# Designing a minibinder against a YdeI/OmpD-associated protein

The site on this YdeI/OmpD-associated family protein from Sphingomonadales mixes positively charged side chains with exposed nonpolar groups, spread over helices and loops. A binder must accommodate the charges while finding surface to pack against. Here a 94-residue helical minibinder is mutated stepwise, and each variant is compared with the best design so far, called the reference. All structures and binding outcomes are computed, and none has been measured.

Target sequence: MTANAADPDFRHDTPDLFTAAFDGDPALKARWDALTDLSRNEYICWVTSANQQATVDKRFARLAEEVLEGKRRPCCWPGCPHRRETARNFIAP

Starting binder: SISRRELELLDEIAFDILDVLHYWKERAKKEGDKKAAAIIEKLMKKVYKASSMSDIRSFMKQVEKYIEENAGYKSLSKLFDNLRRIIRHYRKKL

Folding the sequences together gives this model.
């Protein structure tokens, strides 16, 4: 099997940064646990795709704010490339 | 109360819509079409806020009405076609 194709069932493991923060914030954890695997995966991918630790930290702070507000998906994120390719079936050639 | 299956469908639809909206927003910006970019940004905000299947159904209905009223808006015609394909794809699941 080649590993170069997107896998629609792909899901990132939850990073230690996330679980540590959730252990310290029961309200955030409750909201996070209520999300679907798909929504959690998109947030994880968005946060961890950053090249610099400072950006990772800023995105996580934004994630926490959004999830506490009841948001289900990260703003301005085109989607996890491990789960799907960037060019979708719905976009006309 | 909303089922887990319904939440998964809600999120699938929302992410497909956002993928199309992100794609055409970037192209509108590159072409300097500020009106198109602003319209797309408003649609994206509605989808980012959607927390129920009712929100998504309402969004789809609004999009279909908007497309009918703006059929002559050439710079958005490809976006409209893509959104219509998403709606058709998911209609049988709603």
């Amino acid at each position: 099997m080649t590993a170069n194709a997107a896998d629609p069932d792909f899901r990132h493991d939850t990073p230690d940064l996330f679980t540590a923060a959730f252990d310290g914030d029961p309200a955030l954890k409750a909201r996070w646990d209520a999300l679907t695997d798909l929504s959690r995966n998109e947030y994880i991918c968005w946060v961890t795709s950053a090249n610099q630790q400072a950006t990772v930290d800023k995105r996580f702070a934004r994630l926490a704010e959004e999830v506490l507000e009841g948001k289900r998906r990260p703003c301005c994120w085109p989607g996890c490339p491990h789960r799907r390719e960037t060019a979708r079936n719905f976009i006309a050639p | 109360s909303i089922s887990r299956r319904e939440l998964e469908l809600l999120d699938e639809i929302a992410f497909d819509i956002l993928d199309v909206l992100h794609y055409w927003k970037e192209r509108a910006k590159k072409e300097g079409d500020k009106k198109a970019a602003a319209i797309i940004e408003k649609l994206m905000k509605k989808v980012y806020k959607a927390s129920s299947m009712s929100d998504i159904r309402s969004f789809m209905k609004q999009v279909e009405k908007y497309i009918e009223e703006n059929a002559g808006y050439k710079s958005l015609s490809k976006l409209f076609d893509n959104l219509r394909r998403i709606i058709r794809h998911y209609r049988k699941k709603l």

Mutations always refer to the binder, and the partners they touch belong to the target.

## 1. E8L/N82D

Glu8 in helix 1 packs against target Thr36, while Asn82 in helix 4 touches Phe90 and Ile91 and hydrogen-bonds to the Phe90 backbone. After E8L/N82D, the binder is predicted to hold the target more tightly, and it becomes the reference. Leu8 keeps the Thr36 contact, and Asp82 moves its hydrogen bond to the Ala92 backbone. Added nonpolar surface or the new bond could be responsible.

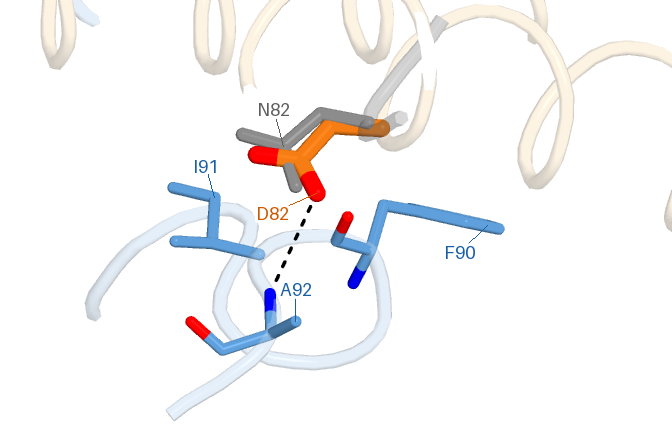
N82D beside target Phe90, Ile91 and Ala92, with the old side chain gray, the new one orange and target residues blue. These views use one predicted model apiece and draw its polar contacts as dashes; the discussion ignores those that don't recur across predictions.

## 2. A14M/S52I

Ala14 touches target Arg73, and loop residue Ser52 has no steady partner. A14M/S52I yields a better predicted binder and is carried forward. Met14 lies against Arg72 and Ile52 against Lys71, plausibly exploiting the nonpolar stems of these basic side chains. Binder Asp16 also gains a salt bridge to target Arg83.

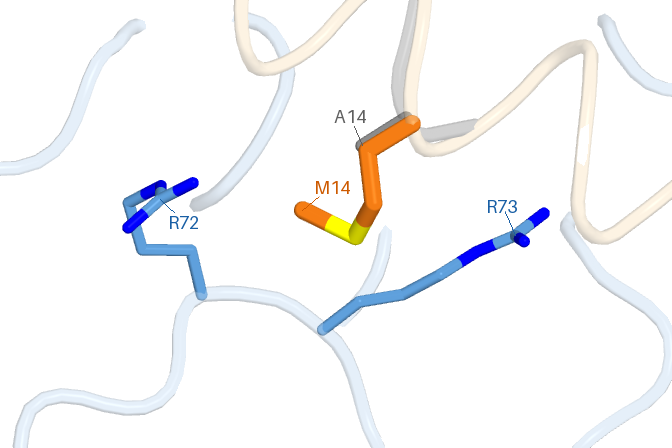
A14M with target Arg72 and Arg73.

## 3. E12D/F15Y

Glu12 touches target Leu38, and Phe15 sits among Leu38, Ser39, Glu42, Arg73 and Arg83. Upon E12D/F15Y, the modelled complex forms far less readily. The pose shifts, Asp12 has no steady partner, and Tyr15 hydrogen-bonds to Glu42 but loses Ser39 and Arg73. Accommodating the hydroxyl may displace the helix.

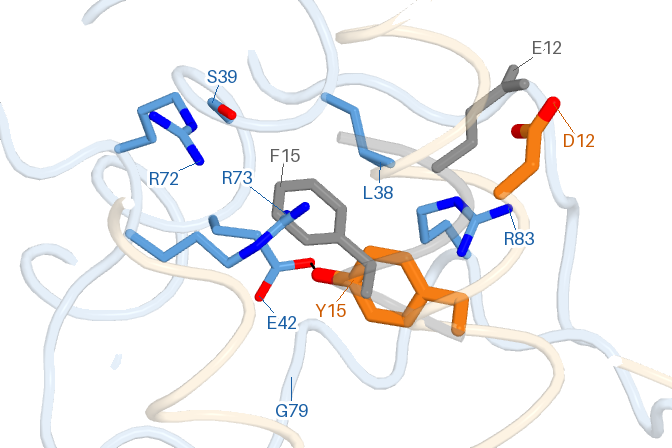
F15Y and E12D near target Leu38, Glu42, Arg73 and Arg83.

## 4. M14Q/D19E/Y23L/Y48S

Met14 touches target Arg72, Asp19 forms a salt bridge with Arg73, and Tyr23 packs on Arg88 and Ile91. Tyr48 in helix 2 covers Lys71, Arg73 and Cys75. These mutations appear to leave predicted affinity far lower. Glu19 pairs with Arg84 instead, Leu23 retains only Ile91, and Gln14 and Ser48 merely graze the target. The cumulative loss of packing is a likely cause.

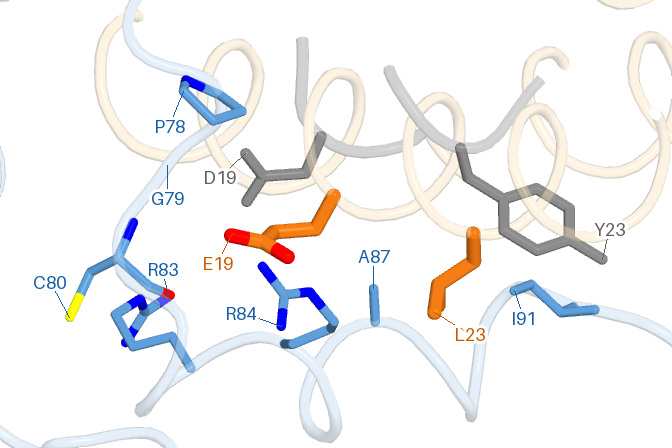
D19E and Y23L near target Arg84, Ala87 and Ile91.

## 5. D11E/R85K

Asp11 hydrogen-bonds to target Thr36 and pairs with Arg72, while Arg85 bonds to the Phe90 backbone. After D11E/R85K, the predicted hold is much looser. Lys85 preserves its bond, but Glu11 trades Arg72 for Ser39 and Leu38. The longer side chain may misplace the carboxylate.

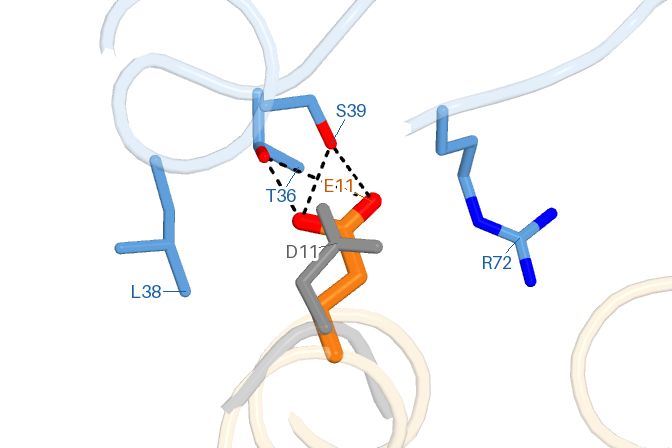
D11E with target Thr36, Leu38, Ser39 and Arg72.

## 6. D19I/I86M

Asp19 pairs with target Arg73 and touches Arg84 and Ala87, and Ile86 rests on Phe90. D19I/I86M makes a far poorer predicted binder. Both new residues retain the packing, but the salt bridge disappears, which may leave Arg73 poorly compensated.

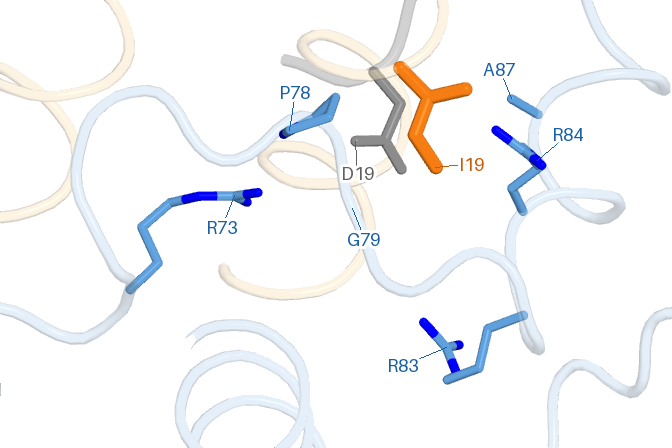
D19I with target Arg73, Arg84 and Ala87.

## 7. R4A/L18V

Arg4 hydrogen-bonds to the backbone of target Ala34 and Leu35, and Leu18 grazes Arg73. Upon R4A/L18V, the complex is predicted to form less readily. Val18 packs on Arg73, but Ala4 has no steady contact, so the start of helix 1 probably loses an anchor.

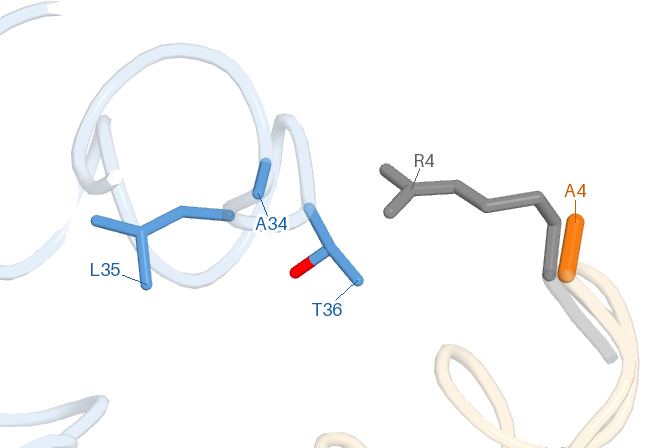
R4A with target Ala34, Leu35 and Thr36.

## 8. F15E/I52V

Phe15 lies between target Leu38 and the arginines at 73 and 83, and Ile52 touches Lys71. F15E/I52V leaves computed affinity much lower. Val52 keeps its contact, while Glu15 forms salt bridges with both arginines but approaches the like charge of Glu42. That repulsion and the missing ring may outweigh the new pairs.

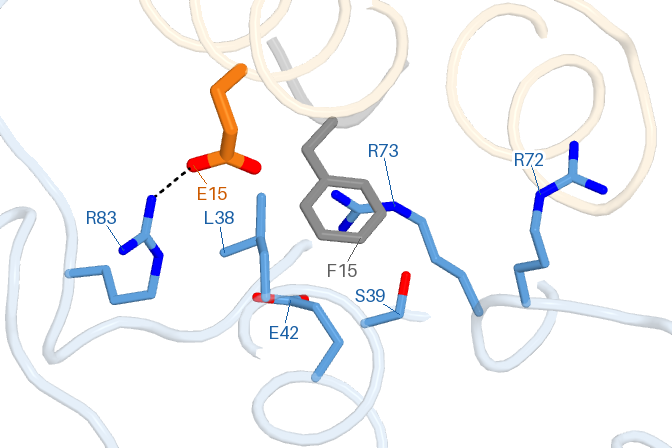
F15E with target Leu38, Glu42, Arg73 and Arg83.

## 9. L7K/Y48P

Leu7 packs on target Thr36 and Arg72, and Tyr48 covers Lys71, Arg73 and Cys75. After L7K/Y48P, predicted binding is far weaker. No reliable pose emerges, so contacts offer no explanation. Proline could disrupt helix 2, and lysine could repel Arg72.

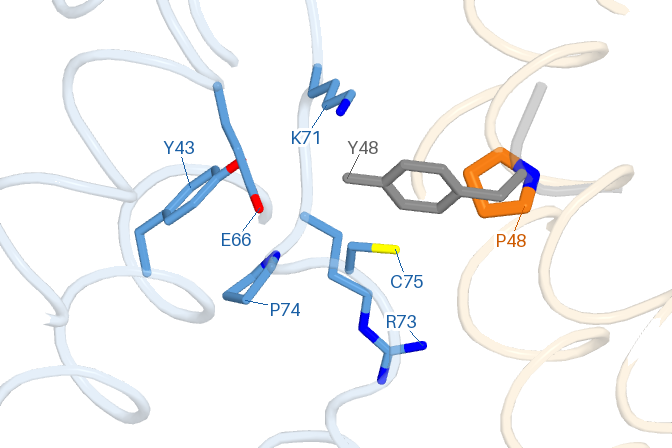
Y48P, laid onto the reference pose, near target Lys71, Arg73 and Cys75.

## 10. Y23E/Y90R

Tyr23 packs on target Arg88 and Ile91, and binder Tyr90 grazes Arg83. Y23E/Y90R gives a roughly equivalent predicted binder, and the reference stands. Glu23 pairs with Arg88 and keeps Ile91, whereas Arg90 brings positive charge near Arg83. The effects may cancel, or both may be small.

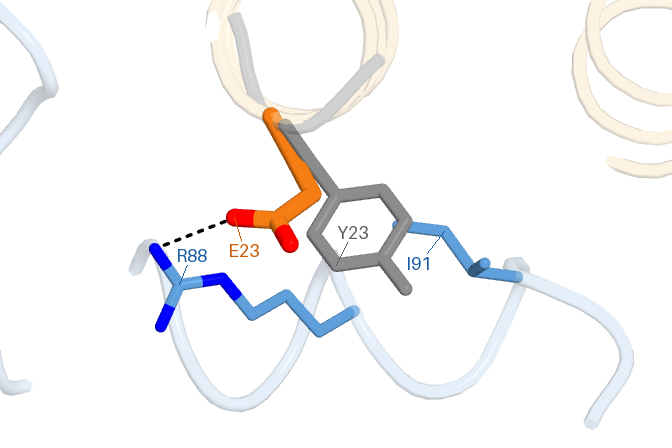
Y23E with target Arg88 and Ile91.

## 11. D11N/D82E

Asp11 links target Thr36 and Arg72, while Asp82 touches Ile91 and bonds to the Ala92 backbone. Upon D11N/D82E, the modelled complex forms far less readily, and its geometry is uncertain. Asparagine cannot form the salt bridge and glutamate may overreach the backbone, but neither effect is isolated.

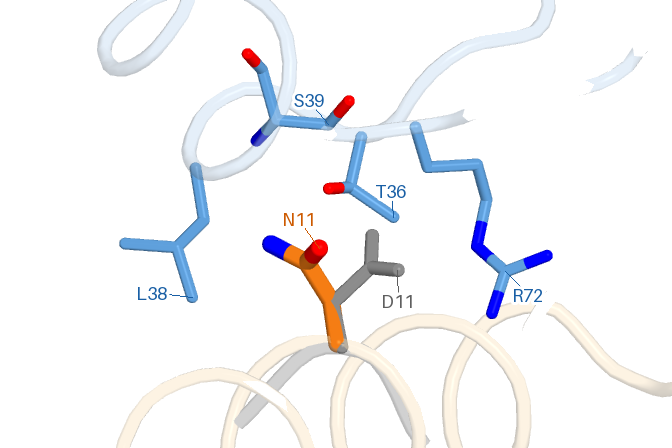
D11N, laid onto the reference pose, near target Thr36 and Arg72.

## 12. E12V/D82I

Glu12 touches target Leu38, and Asp82 bonds to the Ala92 backbone. E12V/D82I appears to lower predicted affinity. Val12 only brushes Leu38 and Arg83, and Ile82 packs on Phe90 and Ile91 without a hydrogen bond. Nonpolar contact seems not to repay the losses, which include two acidic groups facing a basic site.

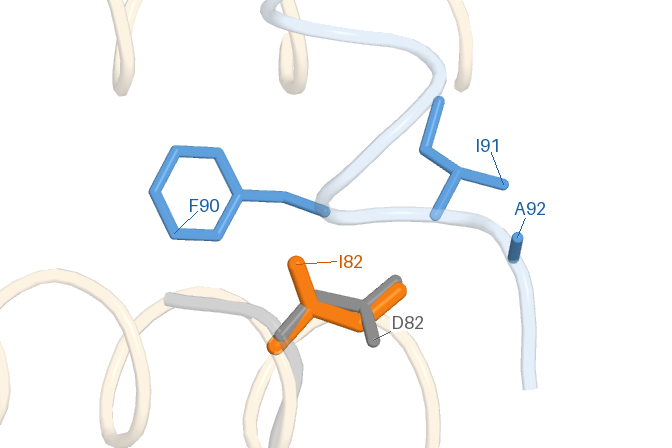
D82I with target Phe90, Ile91 and Ala92.

## 13. D16E/V20F

Asp16 pairs with target Arg83 and touches Phe90, while Val20 rests on Ala87 and Ile91. After D16E/V20F, the binder is expected to hold much more loosely. The pose shifts and neither new residue has a steady partner, suggesting little room here for added bulk.

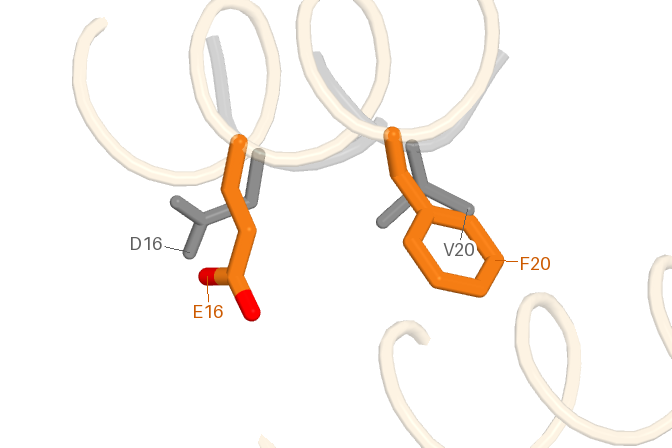
D16E and V20F, with the old binder laid onto the new pose and no target residue close enough to draw.

## 14. R4I/Y90Q

Arg4 bonds to the target backbone at Ala34 and Leu35, and binder Tyr90 grazes Arg83. R4I/Y90Q makes a much poorer predicted binder. Ile4 only brushes Thr36, Gln90 has no steady partner, and binder Asp16 loses its salt bridge. As with R4A, the missing backbone bonds probably contribute.

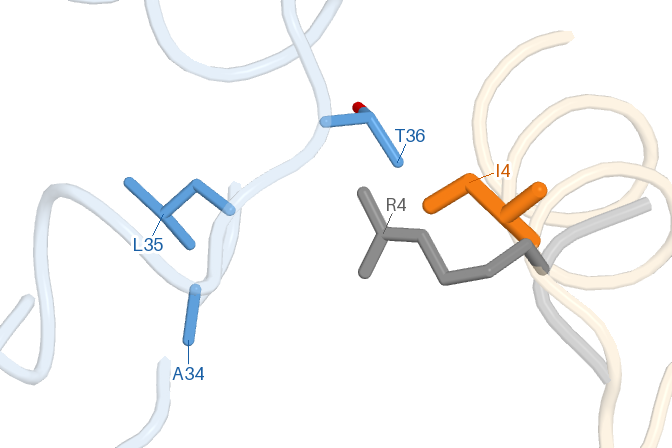
R4I with target Ala34, Leu35 and Thr36.

## 15. D11N/Y48L

Asp11 pairs with target Arg72, and Tyr48 packs on the Lys71–Cys75 loop and bonds to the Arg73 backbone. Upon D11N/Y48L, predicted complex formation is far less favorable, with no dependable pose. Both variants containing D11N behave this way, which casts suspicion on the lost charge without clearing Leu48.

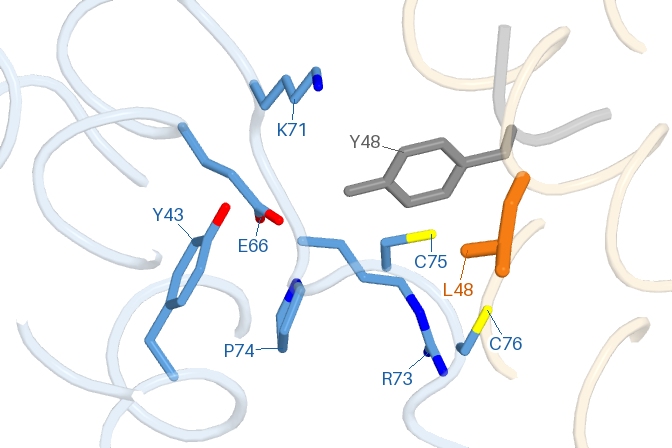
Y48L with target Lys71, Arg73 and Cys75.

## 16. D19W/Y23G/I52R/D82E

Asp19 pairs with target Arg73, Tyr23 touches Arg88 and Ile91, Ile52 touches Lys71, and Asp82 bonds to Ala92. These mutations leave computed affinity far lower. No pose is trustworthy, so the cause is unresolved. Candidates include the lost salt bridge, a helix-weakening glycine and an arginine beside Lys71.

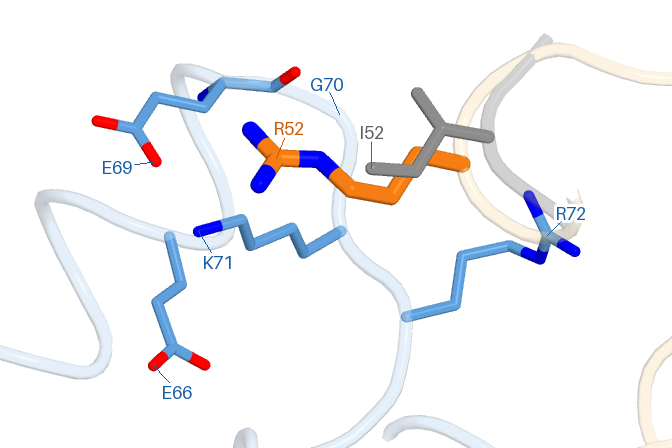
I52R, laid onto the reference pose, near target Glu69, Lys71 and Arg72.

## 17. Y23M/Y48I/M60I/E68D

Tyr23 touches target Arg88 and Ile91, and Tyr48 covers Lys71, Arg73 and Cys75. Met60 and Glu68 in helix 3 have no steady partners. After these mutations, the binder is predicted to hold more tightly and becomes the reference. Met23 adds Arg84 to its contacts, Ile48 keeps Lys71 and Cys75, and Ile60 and Asp68 still make none. Binder Leu18 and His22 gain packing on target Arg73 and Trp77. A closer nonpolar fit is plausible, though no single mutation can be credited.

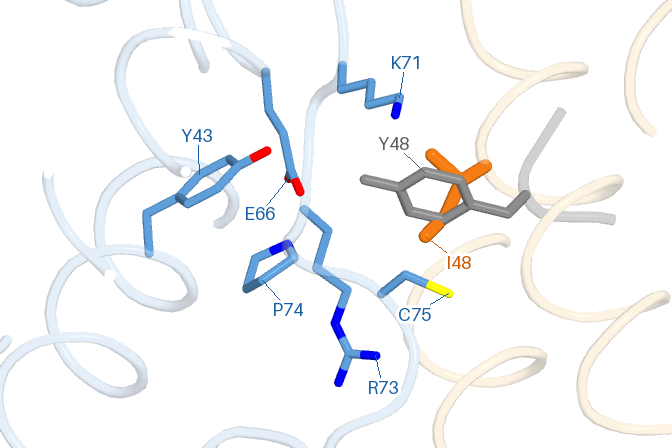
Y48I with target Lys71, Arg73 and Cys75.

## The best design and what the target favors

Variant 17 is the best design overall, with a confidently modelled interface and far better predicted binding than the start. It carries E8L, A14M, Y23M, Y48I, S52I, M60I, E68D and N82D.

Final binder: SISRRELLLLDEIMFDILDVLHMWKERAKKEGDKKAAAIIEKLMKKVIKASIMSDIRSFIKQVEKYIDENAGYKSLSKLFDDLRRIIRHYRKKL

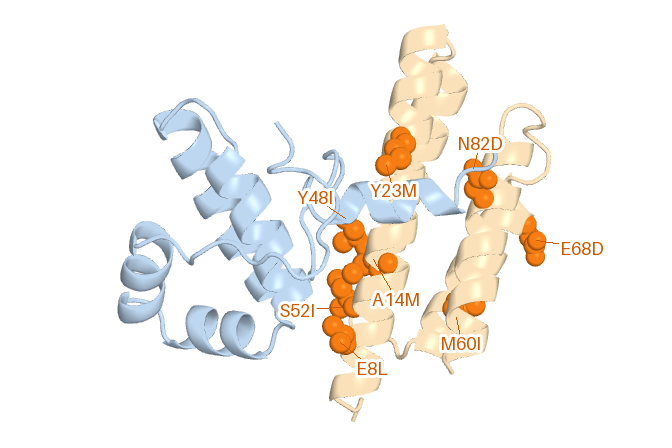
The final complex, with the target pale blue, the binder pale orange and side chains that differ from the start as orange spheres.

Because mutations were always tested in groups, preferences at single positions are inferences. The predictions favor an interface carried by helix 1, with aspartates at binder positions 11, 16 and 19 pairing with target Arg72, Arg83 and Arg73. They also favor Phe15 between the target's Leu38 and arginines, and Arg4 reaching the Ala34–Leu35 backbone.

Around these, nonpolar binder side chains suit positions 7, 8, 14, 48 and 52, against target Thr36, Leu38 and the Lys71–Cys75 loop. Binder Val20, Met23 and helix 4 cover the target's Ala87–Ala92 stretch, where Asp82 supplies a backbone hydrogen bond. Neither binder position 23 nor 48 requires an aromatic ring, although isoleucine is the only replacement at 48 found in an improved variant.

The predictions disfavor lengthening or neutralizing the interface aspartates, adding polarity at position 15, removing Arg4 and enlarging position 20. Extra salt bridges alone do not appear sufficient: this target seems to reward charges of the right reach, set within close nonpolar packing.